Engineer: A tryptophan sits on a helix at this site, among many arginines and lysines. The target is a BrnT family toxin from Collinsella tanakaei, possibly just one domain.

Target sequence: MLRFEWSQNKSEANLVKHGIDFAEATAHWSDPYGLVMPSNRRGERRYSLYARHSGAVWTAAYTMRGDIIRVITVCRATRWEAAEYDRYRFER

Starting minibinder: MSPAEFRAAAREIFSAFYRETLQPILKPDLYLDDDEDPEDAGNGTKEEIAARMVAAFRAFKASLDPEERRYLRAFSEEDFREGLEELLQ

Predicted complex (target, then binder):
């Protein structure tokens, strides 16, 4: 079972800005075709997850605190990110 | 090299450029420090964001070595601007 943590204030801000809170976004980590990409952020191990949920592709930024997924941001994928998700899902 | 292999190479080069350079401009929220507020990210008009994206694209094209340039020869600034307009709606 996956374990999650986040700032509740950031989750609420994410709902206002991006249309999803982090509790709902936890389902994205269960996408069997989810694509994890390393972040281009210096000095910190960070990851992006591209995942499909309810017909749309989403991008999450997160880090790992031990085995706990710490959610930082979740937003709709750009068309370029959605294309990357589709490429990896259907290429192989 | 087949046409399919050529397109795949071009996509890989662009995908790296997107992740390294464009994504931080387009989606600064993804790059917030853990203690930063999402409202503090993305502080630009659509016009300002577009200008930074186009400048990044021009620098990217200028930095390509001959092999990379060959793969991306057909991908023009006009094509890039069309994709950018769709994204910034």
């Amino acid at each position: 079972m996956l374990r999650f943590e986040w700032s509740q204030n950031k989750s609420e801000a994410n709902l206002v800005k991006h249309g999803i809170d982090f509790a709902e976004a936890t389902a994205h980590w269960s996408d069997p075709y989810g694509l994890v990409m390393p972040s281009n952020r210096r000095g910190e191990r960070r990851y992006s997850l591209y995942a499909r949920h309810s017909g749309a592709v989403w991008t999450a930024a997160y880090t790992m605190r031990g085995d706990i997924i710490r959610v930082i941001t979740v937003c709709r994928a750009t068309r370029w990110e959605a294309a990357e998700y589709d490429r990896y899902r259907f290429e192989r | 090299m087949s046409p399919a292999e050529f397109r795949a190479a071009a996509r890989e080069i662009f995908s790296a450029f997107y992740r390294e350079t464009l994504q931080p401009i387009l989606k600064p929220d993804l790059y917030l420090d853990d203690d930063e507020d999402p409202e503090d990210a993305g502080n630009g008009t659509k016009e300002e964001i577009a200008a930074r994206m186009v400048a990044a694209f021009r620098a990217f094209k200028a930095s390509l070595d001959p092999e990379e340039r060959r793969y991306l020869r057909a991908f023009s600034e006009e094509d890039f601007r069309e994709g950018l307009e769709e994204l910034l709606q």

How do they meet?

Analyst: Every structure and outcome here is computed, not measured. The binder's first and third helices surround that tryptophan, target W80, while a long binder loop crosses the target's strands.

Engineer: What does L32A/D33P do in that loop?

Analyst: The mutant ranks about level with the start, which remains the incumbent. A32 keeps the backbone hydrogen bond to target R46, while P33 trades a salt bridge with target R41 for packing against it.

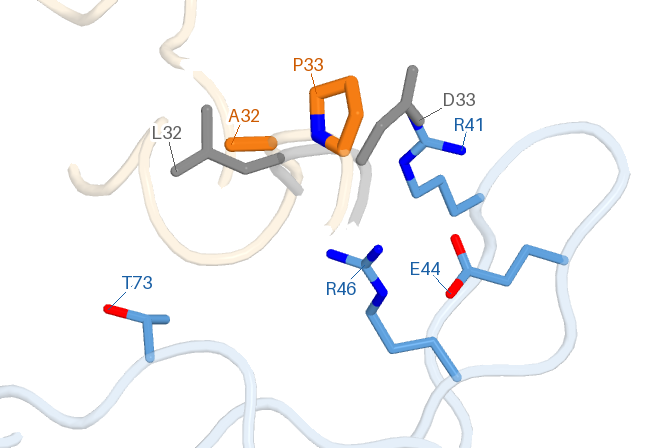
L32A/D33P near target R41, E44 and R46, with old side chains gray, new ones orange and target residues blue. Dashes in these pictures mark polar contacts in a single prediction; the text goes by what most predictions agree on, which may be fewer bonds.

Engineer: And E20N/Q23K, in the first helix?

Analyst: It comes out behind in the prediction. Position 20 has little contact either way. K23 replaces a hydrogen bond to target E81 with a salt bridge and reaches target S48, Y50 and T59. However, binder S15 and Y18 lose hydrogen bonds to target E84 and T78, which may outweigh those gains.

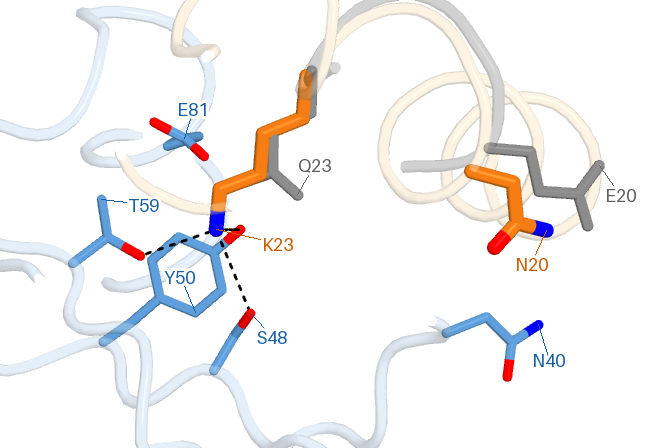
E20N/Q23K with target N40, S48, Y50, T59 and E81.

Engineer: L22P, in the same helix?

Analyst: Much less likely to bind, by the model, which finds no reliable arrangement. L22 rests against target W80, and proline, lacking a backbone amide hydrogen, probably disrupts the helix.

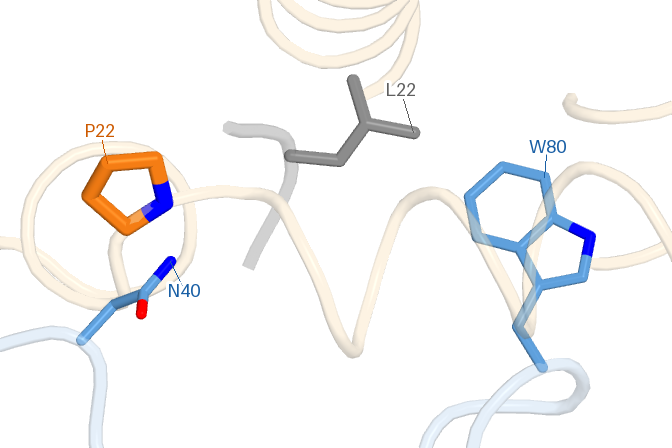
L22P laid onto the earlier pose, with target N40 and W80.

Engineer: How does L32F fare?

Analyst: It ranks far lower. F32 leans on target R41 but loses the backbone bond to target R46, and binder D33 and D34 lose theirs to target K10. Since alanine kept the R46 bond, the bulky ring may be displacing the loop.

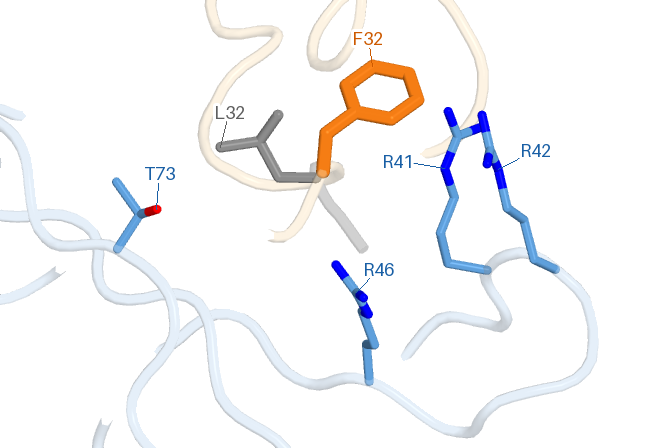
L32F with target R41, R42 and R46.

Engineer: What about E68Q/D79Q, in the third helix?

Analyst: This mutant comes out ahead in the prediction and becomes the incumbent. Neither acid has a steady target contact, nor does Q68, but Q79 gains a backbone hydrogen bond with target W80. Other contacts vanish, including binder E86's salt bridge to target R79, so the explanation is incomplete, and neither substitution can be credited alone.

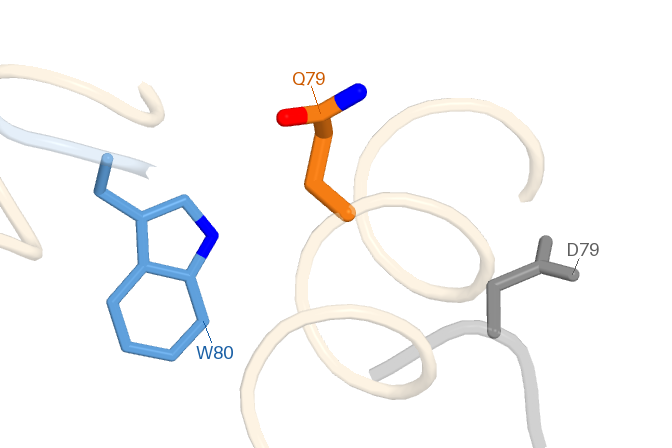
D79Q beside target W80, with the old binder laid onto the new pose.

Engineer: Y18V, in the first helix?

Analyst: It is predicted to bind much more weakly. Y18 lies against target W80 and E81 and hydrogen-bonds to target T78 and E81. Valine keeps only the W80 contact, suggesting that tyrosine's reach and hydroxyl matter.

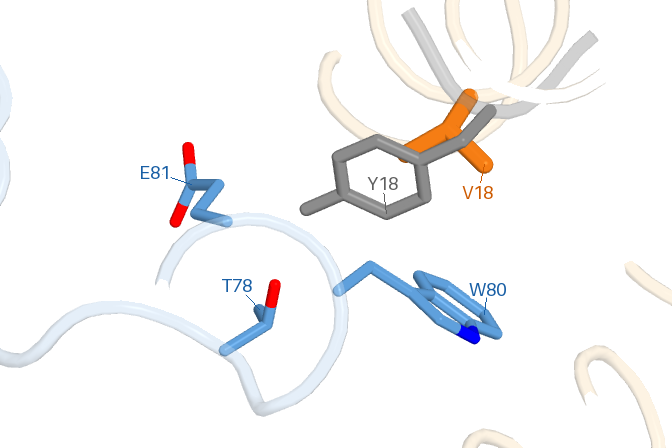
Y18V with target T78, W80 and E81.

Engineer: What happens with Q79Y?

Analyst: The ranking is essentially unchanged, so Q79 stays. Tyrosine retains the backbone bond and adds packing against target W80 and A83, without evident benefit.

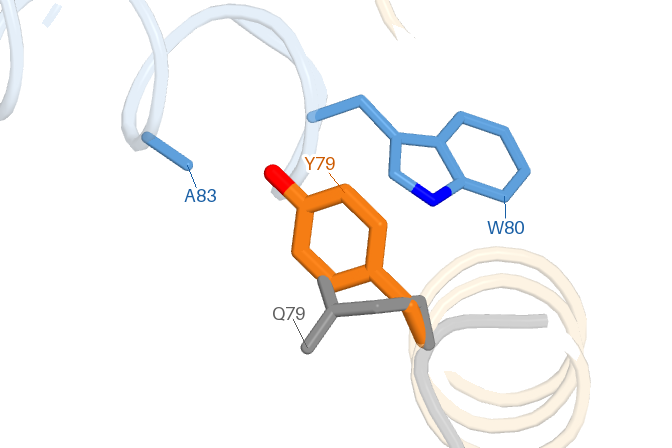
Q79Y with target W80 and A83.

Engineer: And K27M, in the loop?

Analyst: Less likely to bind, by the model. Methionine preserves packing on target C75, T78 and E81, but loses lysine's salt bridge to E81 and hydrogen bonds to target T59 and the R76 backbone. The charged tip appears to matter.

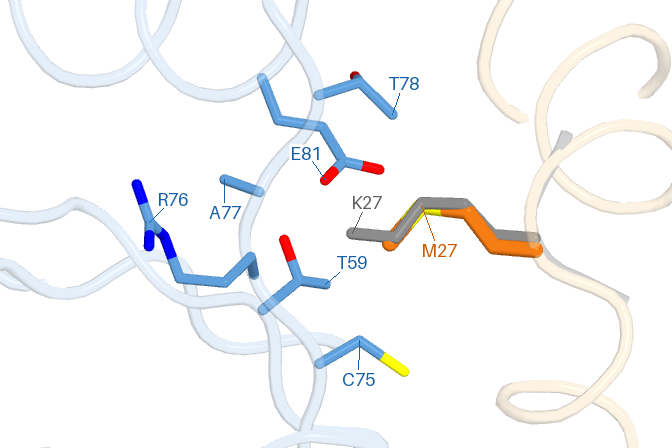
K27M with target T59, C75, R76, T78 and E81.

Engineer: How about K27R?

Analyst: That falls far behind in the prediction. Arginine keeps the salt bridge to target E81, yet loses both hydrogen bonds and the packing on C75 and E81. Charge alone seems insufficient; the broader guanidinium probably fits poorly where lysine's compact amine sits.

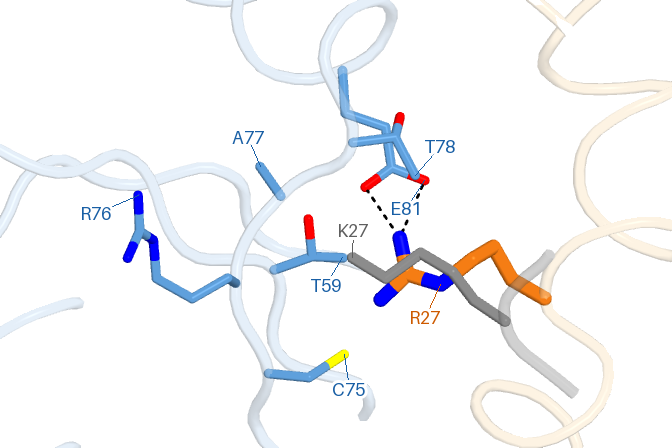
K27R with target T59, C75, R76, T78 and E81.

Engineer: Y31W/G83Y, in the loop and third helix?

Analyst: The pair ranks lower. W31 keeps tyrosine's contacts with target R41 and adds target S39. Y83 meets target W80, which glycine only grazes, but binder L22 and L26 lose touch with W80. Crowding is plausible, though either substitution could be responsible.

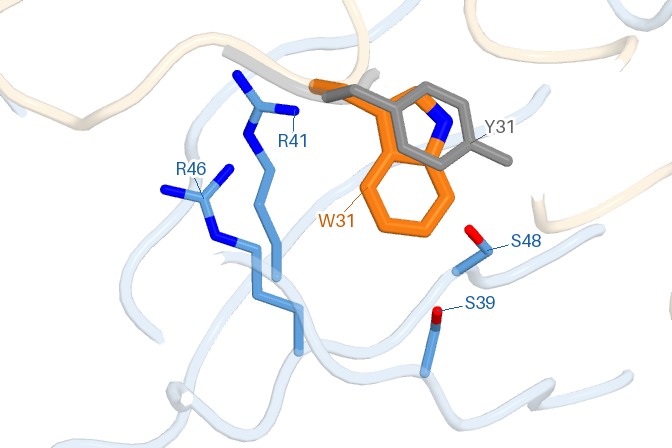
Y31W with target S39, R41, R46 and S48.

Engineer: What does D33P do alone?

Analyst: It is predicted to bind more tightly, and is carried forward. In the incumbent, D33 pairs with target R42 but lies near the like charge of target E44. Proline gives up both and gains a backbone bond to target K10, while binder L30 gains one to target R46. It may steady the loop. The earlier level result included L32A and lacked both glutamines, so context may matter.

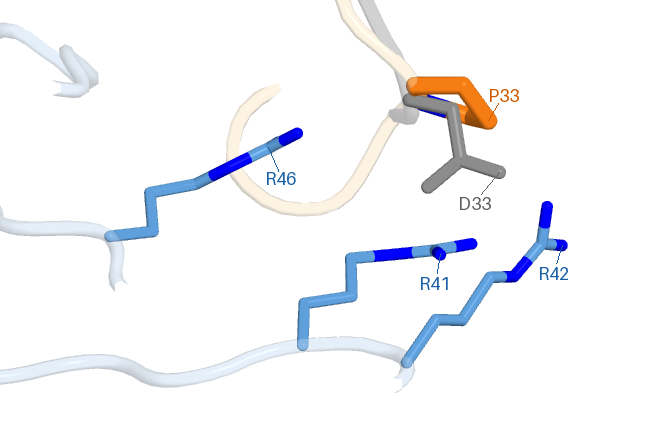
D33P with target R41, R42 and R46.

Engineer: E82D, in the third helix?

Analyst: The prediction hardly moves, and E82 stays. Both acids rest against target R79, so the length difference seems unimportant.

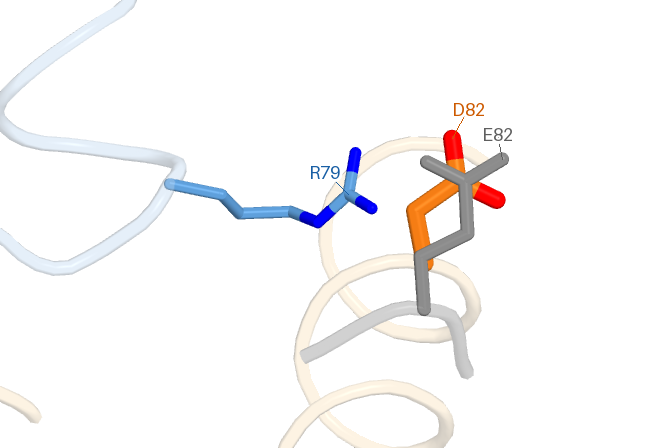
E82D beside target R79.

Engineer: And P38I/E86R, in the loop and third helix?

Analyst: This mutant ranks much lower, with no dependable model of the complex. P38 only brushes target K10 and A13, though it may shape the loop. E86 packs against target R79 and hydrogen-bonds to its backbone. The pair cannot show which change matters more.

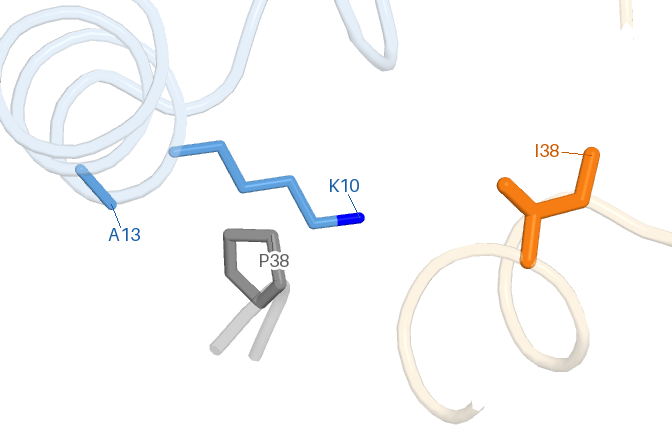
P38I laid onto the earlier pose, with target K10 and A13.

Engineer: Then E86R by itself?

Analyst: It is predicted to bind more weakly than the incumbent. R86 makes no lasting target contact, plausibly because target R79 repels it. The drop is smaller than the pair's, suggesting that P38I adds harm there.

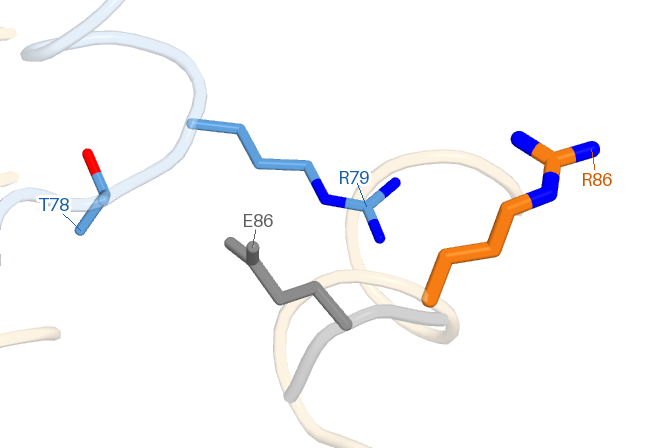
E86R with target T78 and R79.

Engineer: What about G83I?

Analyst: More likely to bind, by the model, making it the new incumbent. Isoleucine packs against target W80, where glycine leaves room, and probably buries more of the ring. Tyrosine also reached W80 from here, but was paired with Y31W, so the comparison is inconclusive.

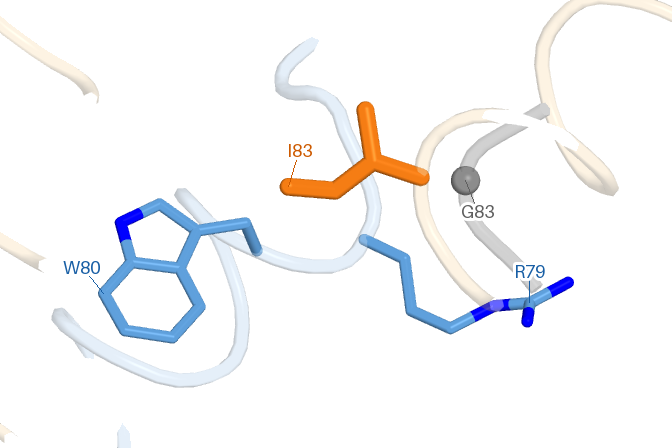
G83I with target R79 and W80.

Engineer: Y31R, in the loop?

Analyst: It comes out far behind in the prediction, and no convincing pose emerges. Y31 lies against target R41; replacing its ring with a positive charge likely brings repulsion.

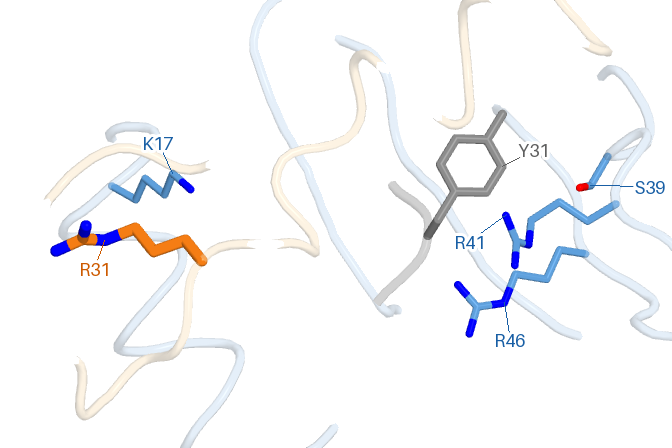
Y31R laid onto the earlier pose, with target K17, S39, R41 and R46.

Engineer: And L30Q?

Analyst: It ranks lower. Leucine covers target T59, A61, T73 and C75 on the strands. Glutamine hydrogen-bonds to T59 but packs only on A61, so this patch seems to prefer a nonpolar side chain.

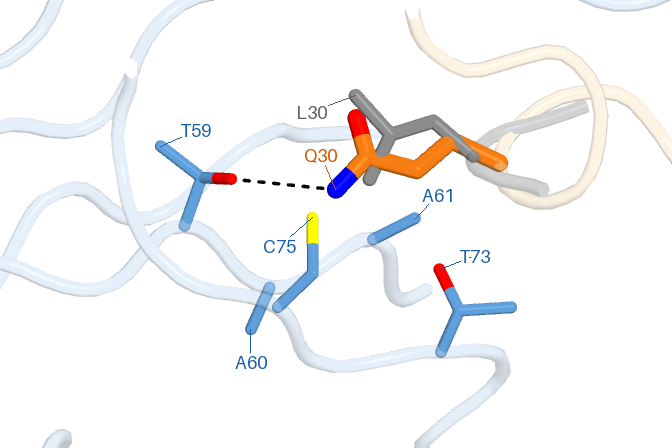
L30Q with target T59, A61, T73 and C75.

Engineer: Which design is best overall?

Analyst: The one carrying D33P/E68Q/D79Q/G83I. It ranks far higher than the start, with a confidently predicted interface.

Final sequence: MSPAEFRAAAREIFSAFYRETLQPILKPDLYLPDDEDPEDAGNGTKEEIAARMVAAFRAFKASLDPEQRRYLRAFSEEQFREILEELLQ

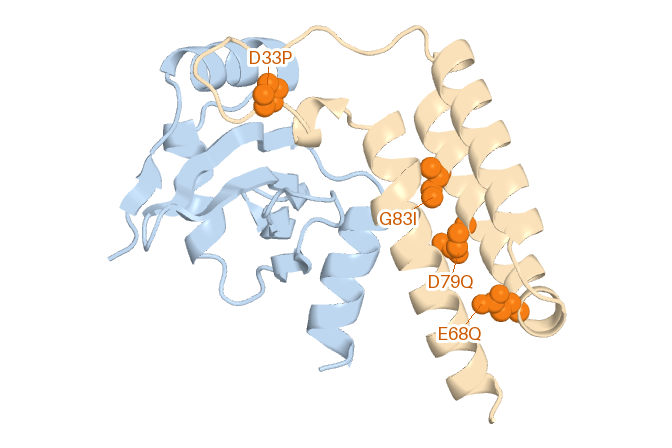
The final complex, target pale blue and binder pale orange, with side chains that differ from the start as orange spheres.

Engineer: What does this target want from a binder?

Analyst: The predictions favor surrounding target W80 with aromatic and nonpolar side chains, including binder F14, Y18 and I83. Y18 also supplies hydrogen bonds to target T78 and E81. They favor lysine at binder 27 for target E81 and the R76 backbone, leucine at 30 for the strands, and tyrosine at 31 against target R41. Proline suits 33, and the glutamines at 68 and 79 help as a pair. Binder D29 and D34 pair with the target's basic residues, though neither is varied.

The predictions disfavor arginine at binder 31 or 86, beside target arginines, and arginine or methionine at 27. They also argue against proline at helical position 22, a bulky ring at 32, and a short side chain in place of Y18.